The target is a bacterial restriction endonuclease. Its binding site ran along the C-terminal helix and extended onto a neighboring helix and nearby loops.

Target sequence: MWEHRDFMEISVFFCSVSSYYEKIGNSEEKLNDISELPNTWRYCRFKDVVSYYLGKTPPRSATEYWGFDIPWVSIADMPENGVITATKEKLSNLAIPLFRDKVSPRGTLLMSFKLTVGRVSILGIDASHNEAIISIFPYFDMENIFRNYLFKFLPNIANGGESKDAIKGTTLNSSSINALLIPIPPMAEQGRITEAVEQFENKISQLV

The starting design, a 65-residue minibinder: MSKFTKDFKNADKQIEEVIELVEELGLDPKKFVELVDEFEDKGFSNYEISFILIFLKNLLIKKFK

The two are predicted to dock like this:
Amino acid sequence: MWEHRDFMEISVFFCSVSSYYEKIGNSEEKLNDISELPNTWRYCRFKDVVSYYLGKTPPRSATEYWGFDIPWVSIADMPENGVITATKEKLSNLAIPLFRDKVSPRGTLLMSFKLTVGRVSILGIDASHNEAIISIFPYFDMENIFRNYLFKFLPNIANGGESKDAIKGTTLNSSSINALLIPIPPMAEQGRITEAVEQFENKISQLV
Amino acid sequence: MSKFTKDFKNADKQIEEVIELVEELGLDPKKFVELVDEFEDKGFSNYEISFILIFLKNLLIKKFK
């Protein structure tokens, strides 16, 4: 199913007496301060439902890496909840090995996770990006239903530490991004919820 | 911690919170109530509605604040 999951322990979540627990191998830990979900929904850790990679900034002094071949996304190129159609800078093809030959295809979900946490955009073009951004690839997705669900909800989940009553966390790292707790409804509900949110977004100007 | 994950069970509370926010922002709460009624008529569960409304609260704050 997922080829790369053979190298990682997978979190298993269960509920016992109105409390949620996470099991990794032989270890169990109680989860605190999380909402009860319907039986058909489950919590998953980000690392268990997507693969992702960070980008890179080639050295500015190494002019051979910069050019006109590959769009290179910075956070400034990312419209909030929108589609990236152009970038201010591009790389030359010589830079591709620095990215381990990873260029994200059109349709990839991007998220910022440094400085501006949880800004999301979808690539309208093939592109690379800097290290403050991740390309996100859901493990199970039919017709981008799960990608679109993440596109709507990741900003809220990633910014959860910025609520009035929480300790402020303005920058994620690989440990904290892997540990993001995602409520996962069944695929049909993912689609219904996403469509409902889009209806609100389209009608929000009518509230004026 | 996100209030988003704590309040999935209580759609009525979320409806009241969004109505208060809509009024605070100077927007028309009647159109919001009509939209919620539409989702209830379509058979959305209280969990689905609560989840949507928590998300919408954040969208309204970002757009109009």

The site had a hydrophobic middle, including target F153, I193, F200 and I204, bordered by charged residues such as E189, R192, E201 and K203. The binder laid its second and third helices across this surface, while its N-terminal loop reached target S35. Every structure here was predicted, and every binding outcome was inferred from those predictions rather than measured.

## Step 1: S2K+Y47F+E48F

Together, S2K+Y47F+E48F were expected to reduce affinity. Binder S2 had grazed target G160, Y47 had rested on target E36, L37 and P38, and E48 had formed a salt bridge with target R192, despite lying near the like-charged E189. The mutant could not be placed reliably on the target, leaving no new contacts to explain the result. The starting design stayed.

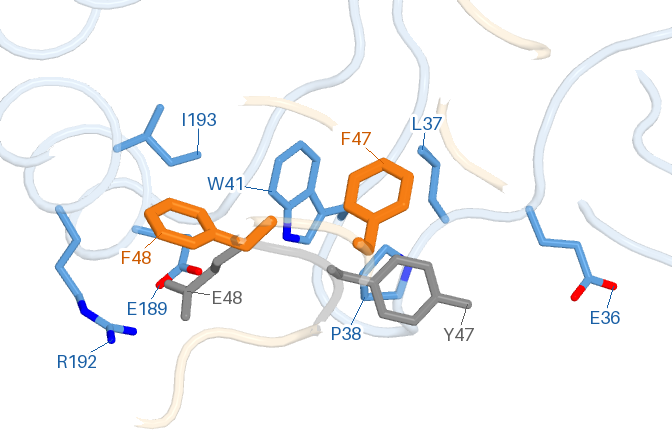
Y47F and E48F, with old side chains in gray, new ones in orange, and target residues including P38, E189 and R192 in blue. Here and below, any dashes link polar atoms that lie close in one sampled model; the description keeps to bonds found in a majority of the models.

## Step 2: K3L+F55Y

The pair K3L+F55Y was expected to enhance affinity, and it became the best design so far. On binder helix 3, Y55 kept the phenylalanine's contacts with target K152, F153 and V197 and added a hydrogen bond to target E201. Neither residue at binder position 3 made a steady contact, so the tyrosine hydroxyl is the likelier explanation, though it was not tested alone.

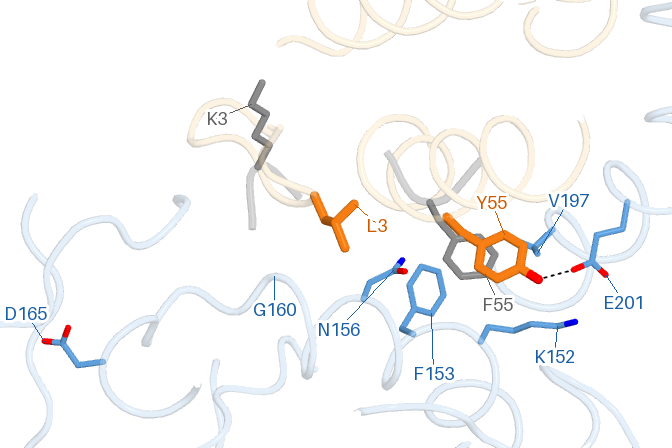
F55Y and K3L, with target residues including K152, F153, V197 and E201.

## Step 3: D28N

On its own, D28N was expected to enhance affinity and was carried forward. This binder loop residue kept its backbone hydrogen bond to target L207 and now also nestled against that leucine, while binder K31 gained a hydrogen bond to target Q206. A neutral amide may sit more comfortably than a carboxylate beside the target's hydrophobic C-terminal end.

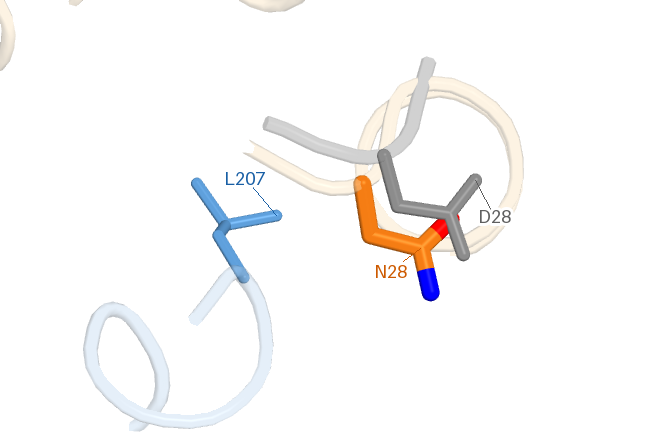
D28N beside target L207.

## Step 4: L35K+K63S

A large reduction in affinity was expected from L35K+K63S, and the pair was dropped. On binder helix 2, L35 had lain against target F200 and K203; lysine touched F200 and L207 and hydrogen-bonded to Q199. Serine at binder position 63 lost the contact with target I204, and binder N28 lost its backbone bond to L207. Charge beside a hydrophobic patch, lost packing or both could be responsible.

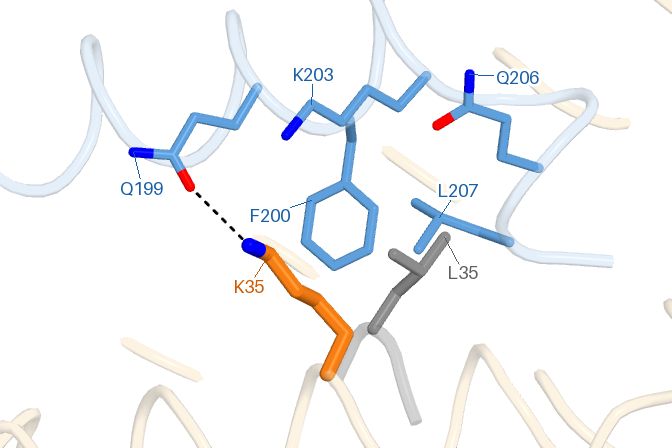
L35K with target Q199, F200, K203 and L207.

## Step 5: K42M

K42M was expected to leave affinity about the same and was not kept. The lysine, on binder helix 2, had hydrogen-bonded to target Q199, whereas methionine leaned on target A196. Exchanging a polar contact for a nonpolar one appears to have been an even trade.

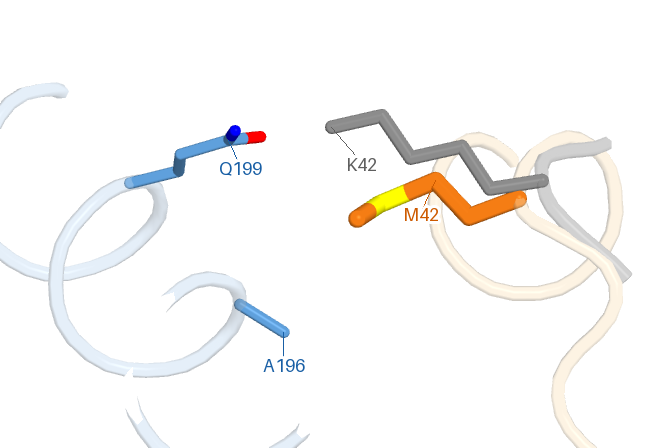
K42M with target A196 and Q199.

## Step 6: E48Q+L56F

Combining E48Q+L56F was expected to reduce affinity, so neither was retained. Binder Q48 replaced the salt bridge to target R192 with a hydrogen bond to E189. Binder F56 reached beyond target F200 to I204 and L207, while binder K31 lost its hydrogen bond to Q206. The missing salt bridge or the extra bulk may have outweighed the new contacts.

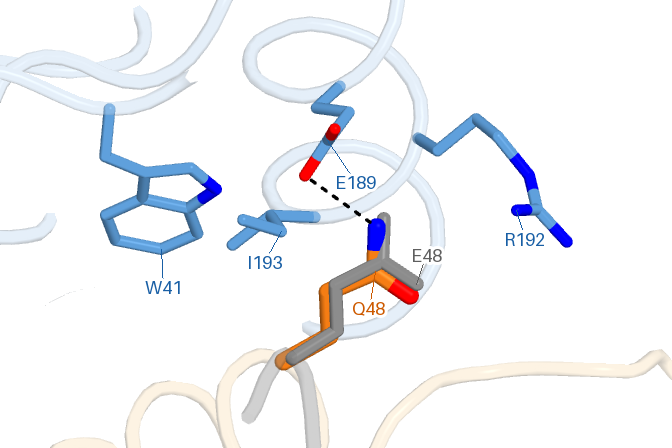
E48Q with target E189, R192 and I193.

## Step 7: L27S+Y55R+K62R

The mutations L27S+Y55R+K62R were expected to reduce affinity sharply and were discarded. Binder L27 had covered target L207 and V208, Y55 had spanned target F153, V197 and E201, and K62 had only brushed target E80 and N81. No dependable binding arrangement emerged for the mutant. Losing hydrophobic side chains at 27 and 55 is a plausible cause, but this step could not separate the mutations.

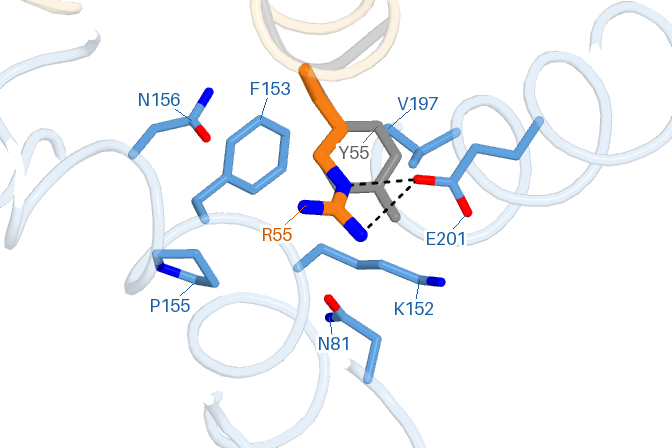
Y55R with target residues including K152, F153, V197 and E201.

## Step 8: F32E

The single mutation F32E was expected to reduce affinity greatly and was rejected. Glutamate on binder helix 2 still touched target F200, as phenylalanine had, but binder L27 lost contact with target V208 and N28 lost its hold on target L207. Burying a carboxylate against a nonpolar surface is costly, and here it probably unsettled the adjoining loop too.

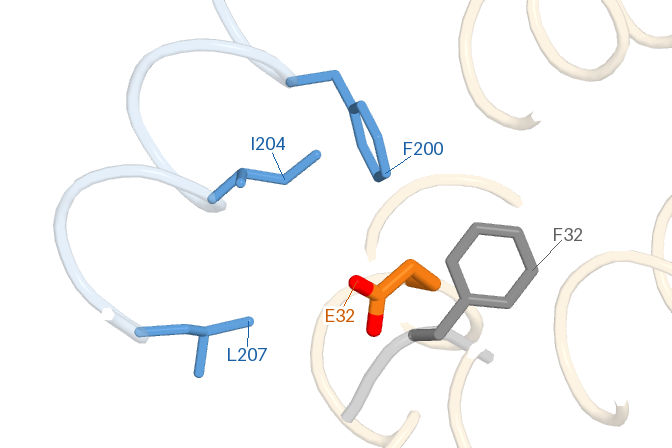
F32E with target F200, I204 and L207.

## Step 9: L3N

Little change in affinity was expected from L3N, so leucine stayed. In the model of the best design so far, binder L3 now lay against target I157 and P183. Asparagine instead hydrogen-bonded to the backbone of target G160, suggesting that this part of the loop could settle in more than one way.

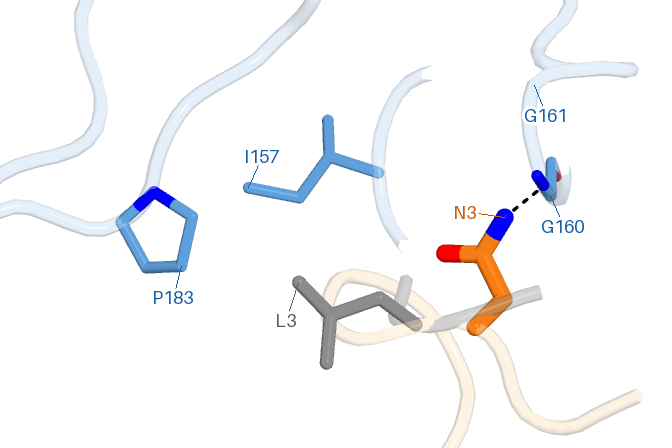
L3N with target I157, G160 and P183.

## Step 10: F4A+K9H

With F4A+K9H, affinity was expected to hold roughly steady, and the pair was not adopted. Binder A4 gave up the phenylalanine's contacts with target I34, Y43 and I157 but remained hydrogen-bonded through its backbone to S35. Binder H9 lost the lysine's salt bridge to target E36. The backbone may have mattered more than the side chains in this loop.

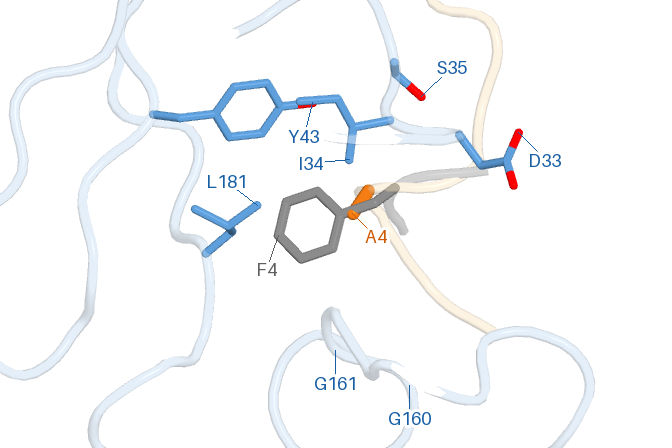
F4A with target residues including I34, S35 and Y43.

## Step 11: K6Q

K6Q was expected to make no real difference to affinity, and lysine remained. Both residues hydrogen-bonded to target S35 through the binder's backbone, which probably explains why the side chain mattered so little.

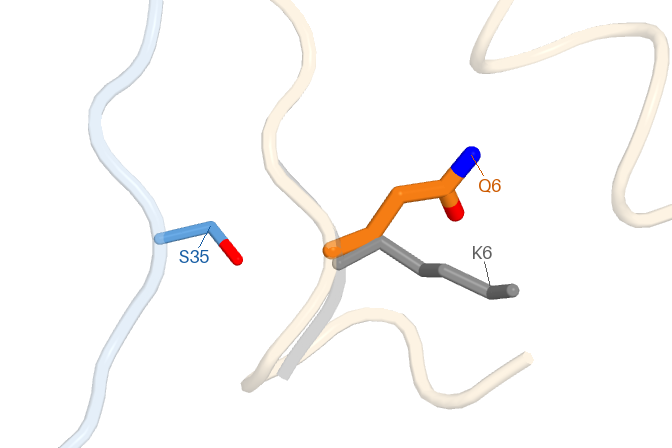
K6Q beside target S35.

## Step 12: N28P+L60G

For N28P+L60G, the expectation was a steep reduction in affinity, and both were set aside. Binder N28 had bonded to the backbone of target L207, and L60 had rested on target I204. The mutant's placement was too uncertain to read contacts from. Either mutation could have hurt, since proline has no backbone NH to donate, and glycine both removes packing and tends to destabilize helices.

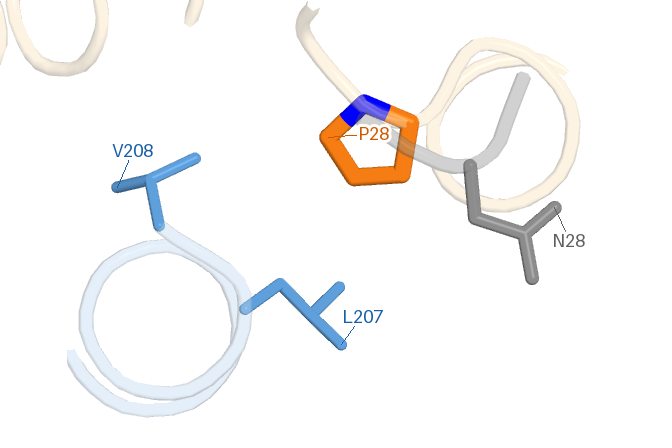
N28P with target L207 and V208.

## Step 13: F32M+F51L

The pair F32M+F51L was expected to leave affinity essentially unchanged and was not carried forward. Binder M32 kept the contact with target F200 and added L207. Binder L51 still sat among target W41, Y149, F153 and I193, though it no longer reached P183. Set beside F32E, this suggests that position 32 needed hydrophobic character more than an aromatic ring.

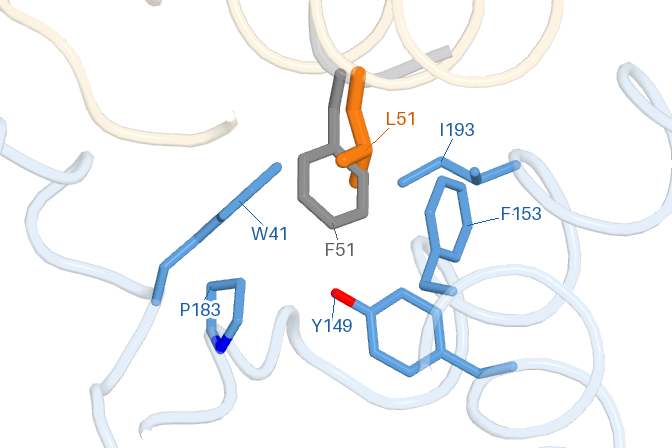
F51L with target W41, Y149, F153, P183 and I193.

## Step 14: K62R

Tried alone, K62R was expected to enhance affinity, and it joined the best design so far. Where lysine on binder helix 3 had only skimmed target E80 and N81, arginine settled against both, perhaps helped by its longer reach and broad guanidinium group. Binder T5 and L59 also gained contacts with target D33 and F200, respectively. The predicted loss in step 7 therefore probably came from L27S, Y55R or both.

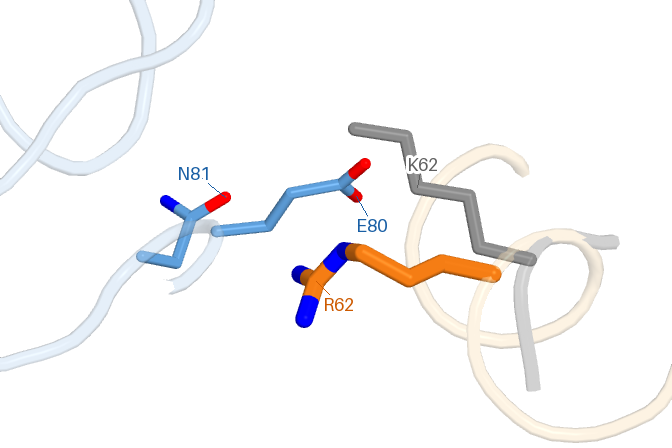
K62R with target E80 and N81.

## Step 15: K63V

No appreciable shift in affinity was expected from K63V, so it was left out. Valine on binder helix 3 touched target I204 just as lysine had. The lysine's hydrocarbon stem, rather than its charge, seems to have supplied that contact.

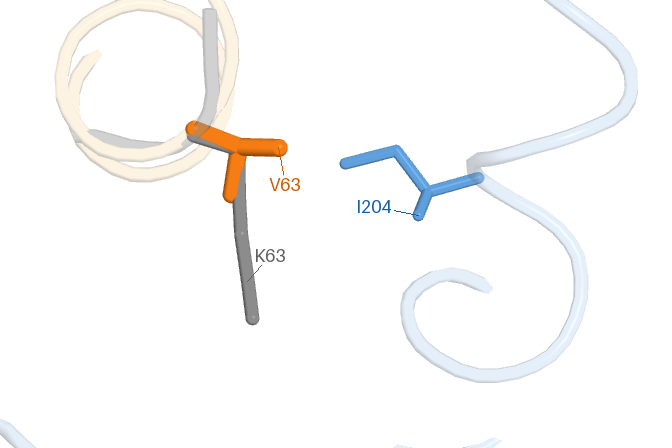
K63V beside target I204.

## Step 16: T5E+V36A+L56A

As a set, T5E+V36A+L56A were expected to reduce affinity and were not kept. Binder position 5 exchanged its contact with target D33 for a backbone hydrogen bond to S35. Binder A36 faintly touched target F200, where valine had made no steady contact, and A56 still met F200. Nearby, binder F32 gained contacts with target K203, I204 and L207, while N28 lost its backbone bond to L207. Shrinking both hydrophobic residues may have let this region rearrange.

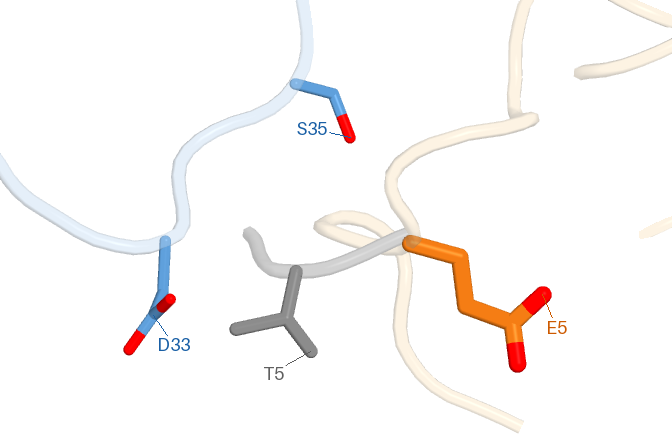
T5E with target D33 and S35.

## Step 17: F8L+Y47H

Affinity was expected to stay about level with F8L+Y47H, and neither was adopted. Binder L8 touched target S35 as phenylalanine had. Binder H47 kept the tyrosine's contacts with target L37 and P38 and added a hydrogen bond to the backbone of E36. Losses elsewhere, including the salt bridge from binder E48 to target R192, may have offset that gain.

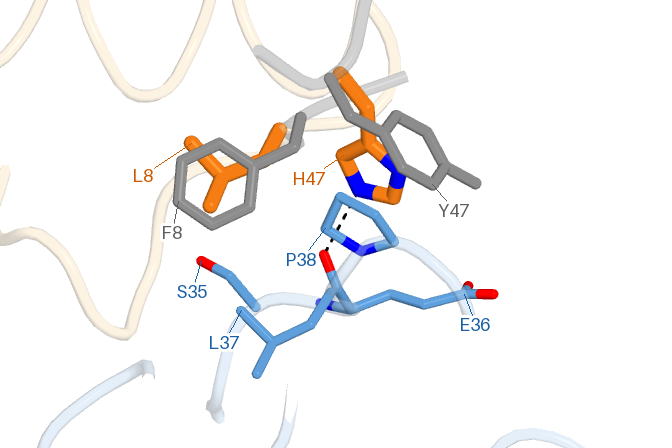
Y47H and F8L with target S35, E36, L37 and P38.

## Step 18: L35I+F51M+L56A

The combination L35I+F51M+L56A was expected to enhance affinity and was kept. Binder I35 stayed on target K203 but left F200, which A56 touched as leucine had. Binder M51 retained target W41, Y149 and F153 and traded P183 for I193. Binder E48 and I52 gained contacts with target I193 and A196, respectively, so smaller or more flexible side chains may have let helix 3 seat better. No single mutation can take the credit, particularly as L56A also featured in the predicted loss of step 16.

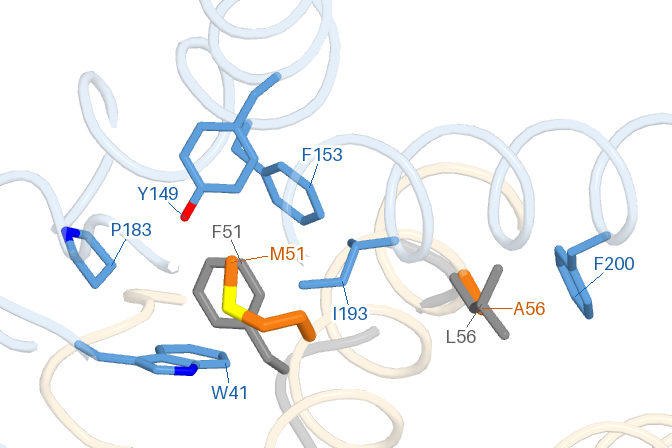
F51M and L56A with target residues including W41, Y149, F153, I193 and F200.

## The final design

The design from step 18 was the best overall. It carried K3L+D28N+L35I+F51M+F55Y+L56A+K62R, which together were expected to enhance affinity greatly over the start, and its interface was predicted with confidence.

Final sequence: MSLFTKDFKNADKQIEEVIELVEELGLNPKKFVEIVDEFEDKGFSNYEISMILIYAKNLLIRKFK

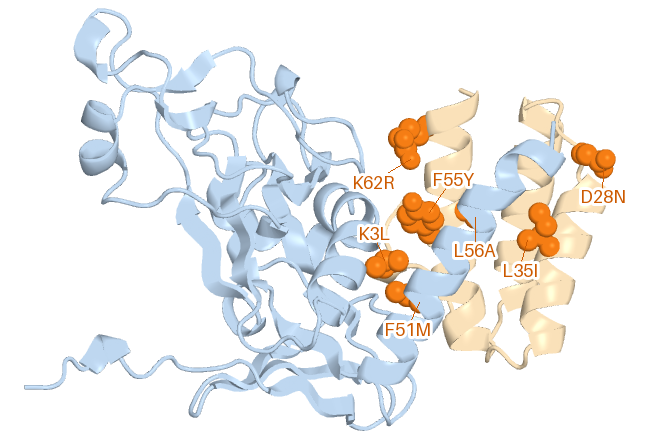
The whole final complex, with the target in pale blue, the binder in pale orange and side chains that differ from the start as orange spheres.

## What this target wants from a binder

The predictions favored a hydrophobic face along the target's C-terminal helix, built from binder positions 32, 39, 51, 52, 55, 56, 59, 60 and 64. Position 32, against target F200, accepted phenylalanine or methionine but not glutamate. Position 51 accepted phenylalanine, leucine or methionine in the pocket by target W41, Y149 and F153. More bulk was not reliably better, and alanine at 56 appeared in both a predicted gain and a predicted loss.

At the rim, the predictions favored side chains that combined packing with a polar partner: tyrosine at binder 55, hydrogen-bonded to target E201, and arginine at 62, which formed a salt bridge with target E80 in the final model. They also favored leucine at binder 27 and neutral asparagine at 28, holding target L207 and V208. Every variant modelled without the backbone bond from 28 to L207 was expected to bind more weakly.

The binder's N-terminal loop tolerated several side-chain changes, as did positions 42 and 47, and valine could stand in for lysine at 63. The changes to avoid, by these predictions, were placing charge against the target's F200 patch, disturbing the loop at target L207 and, on the less direct evidence of combined mutations, stripping away the side chains that covered target I204.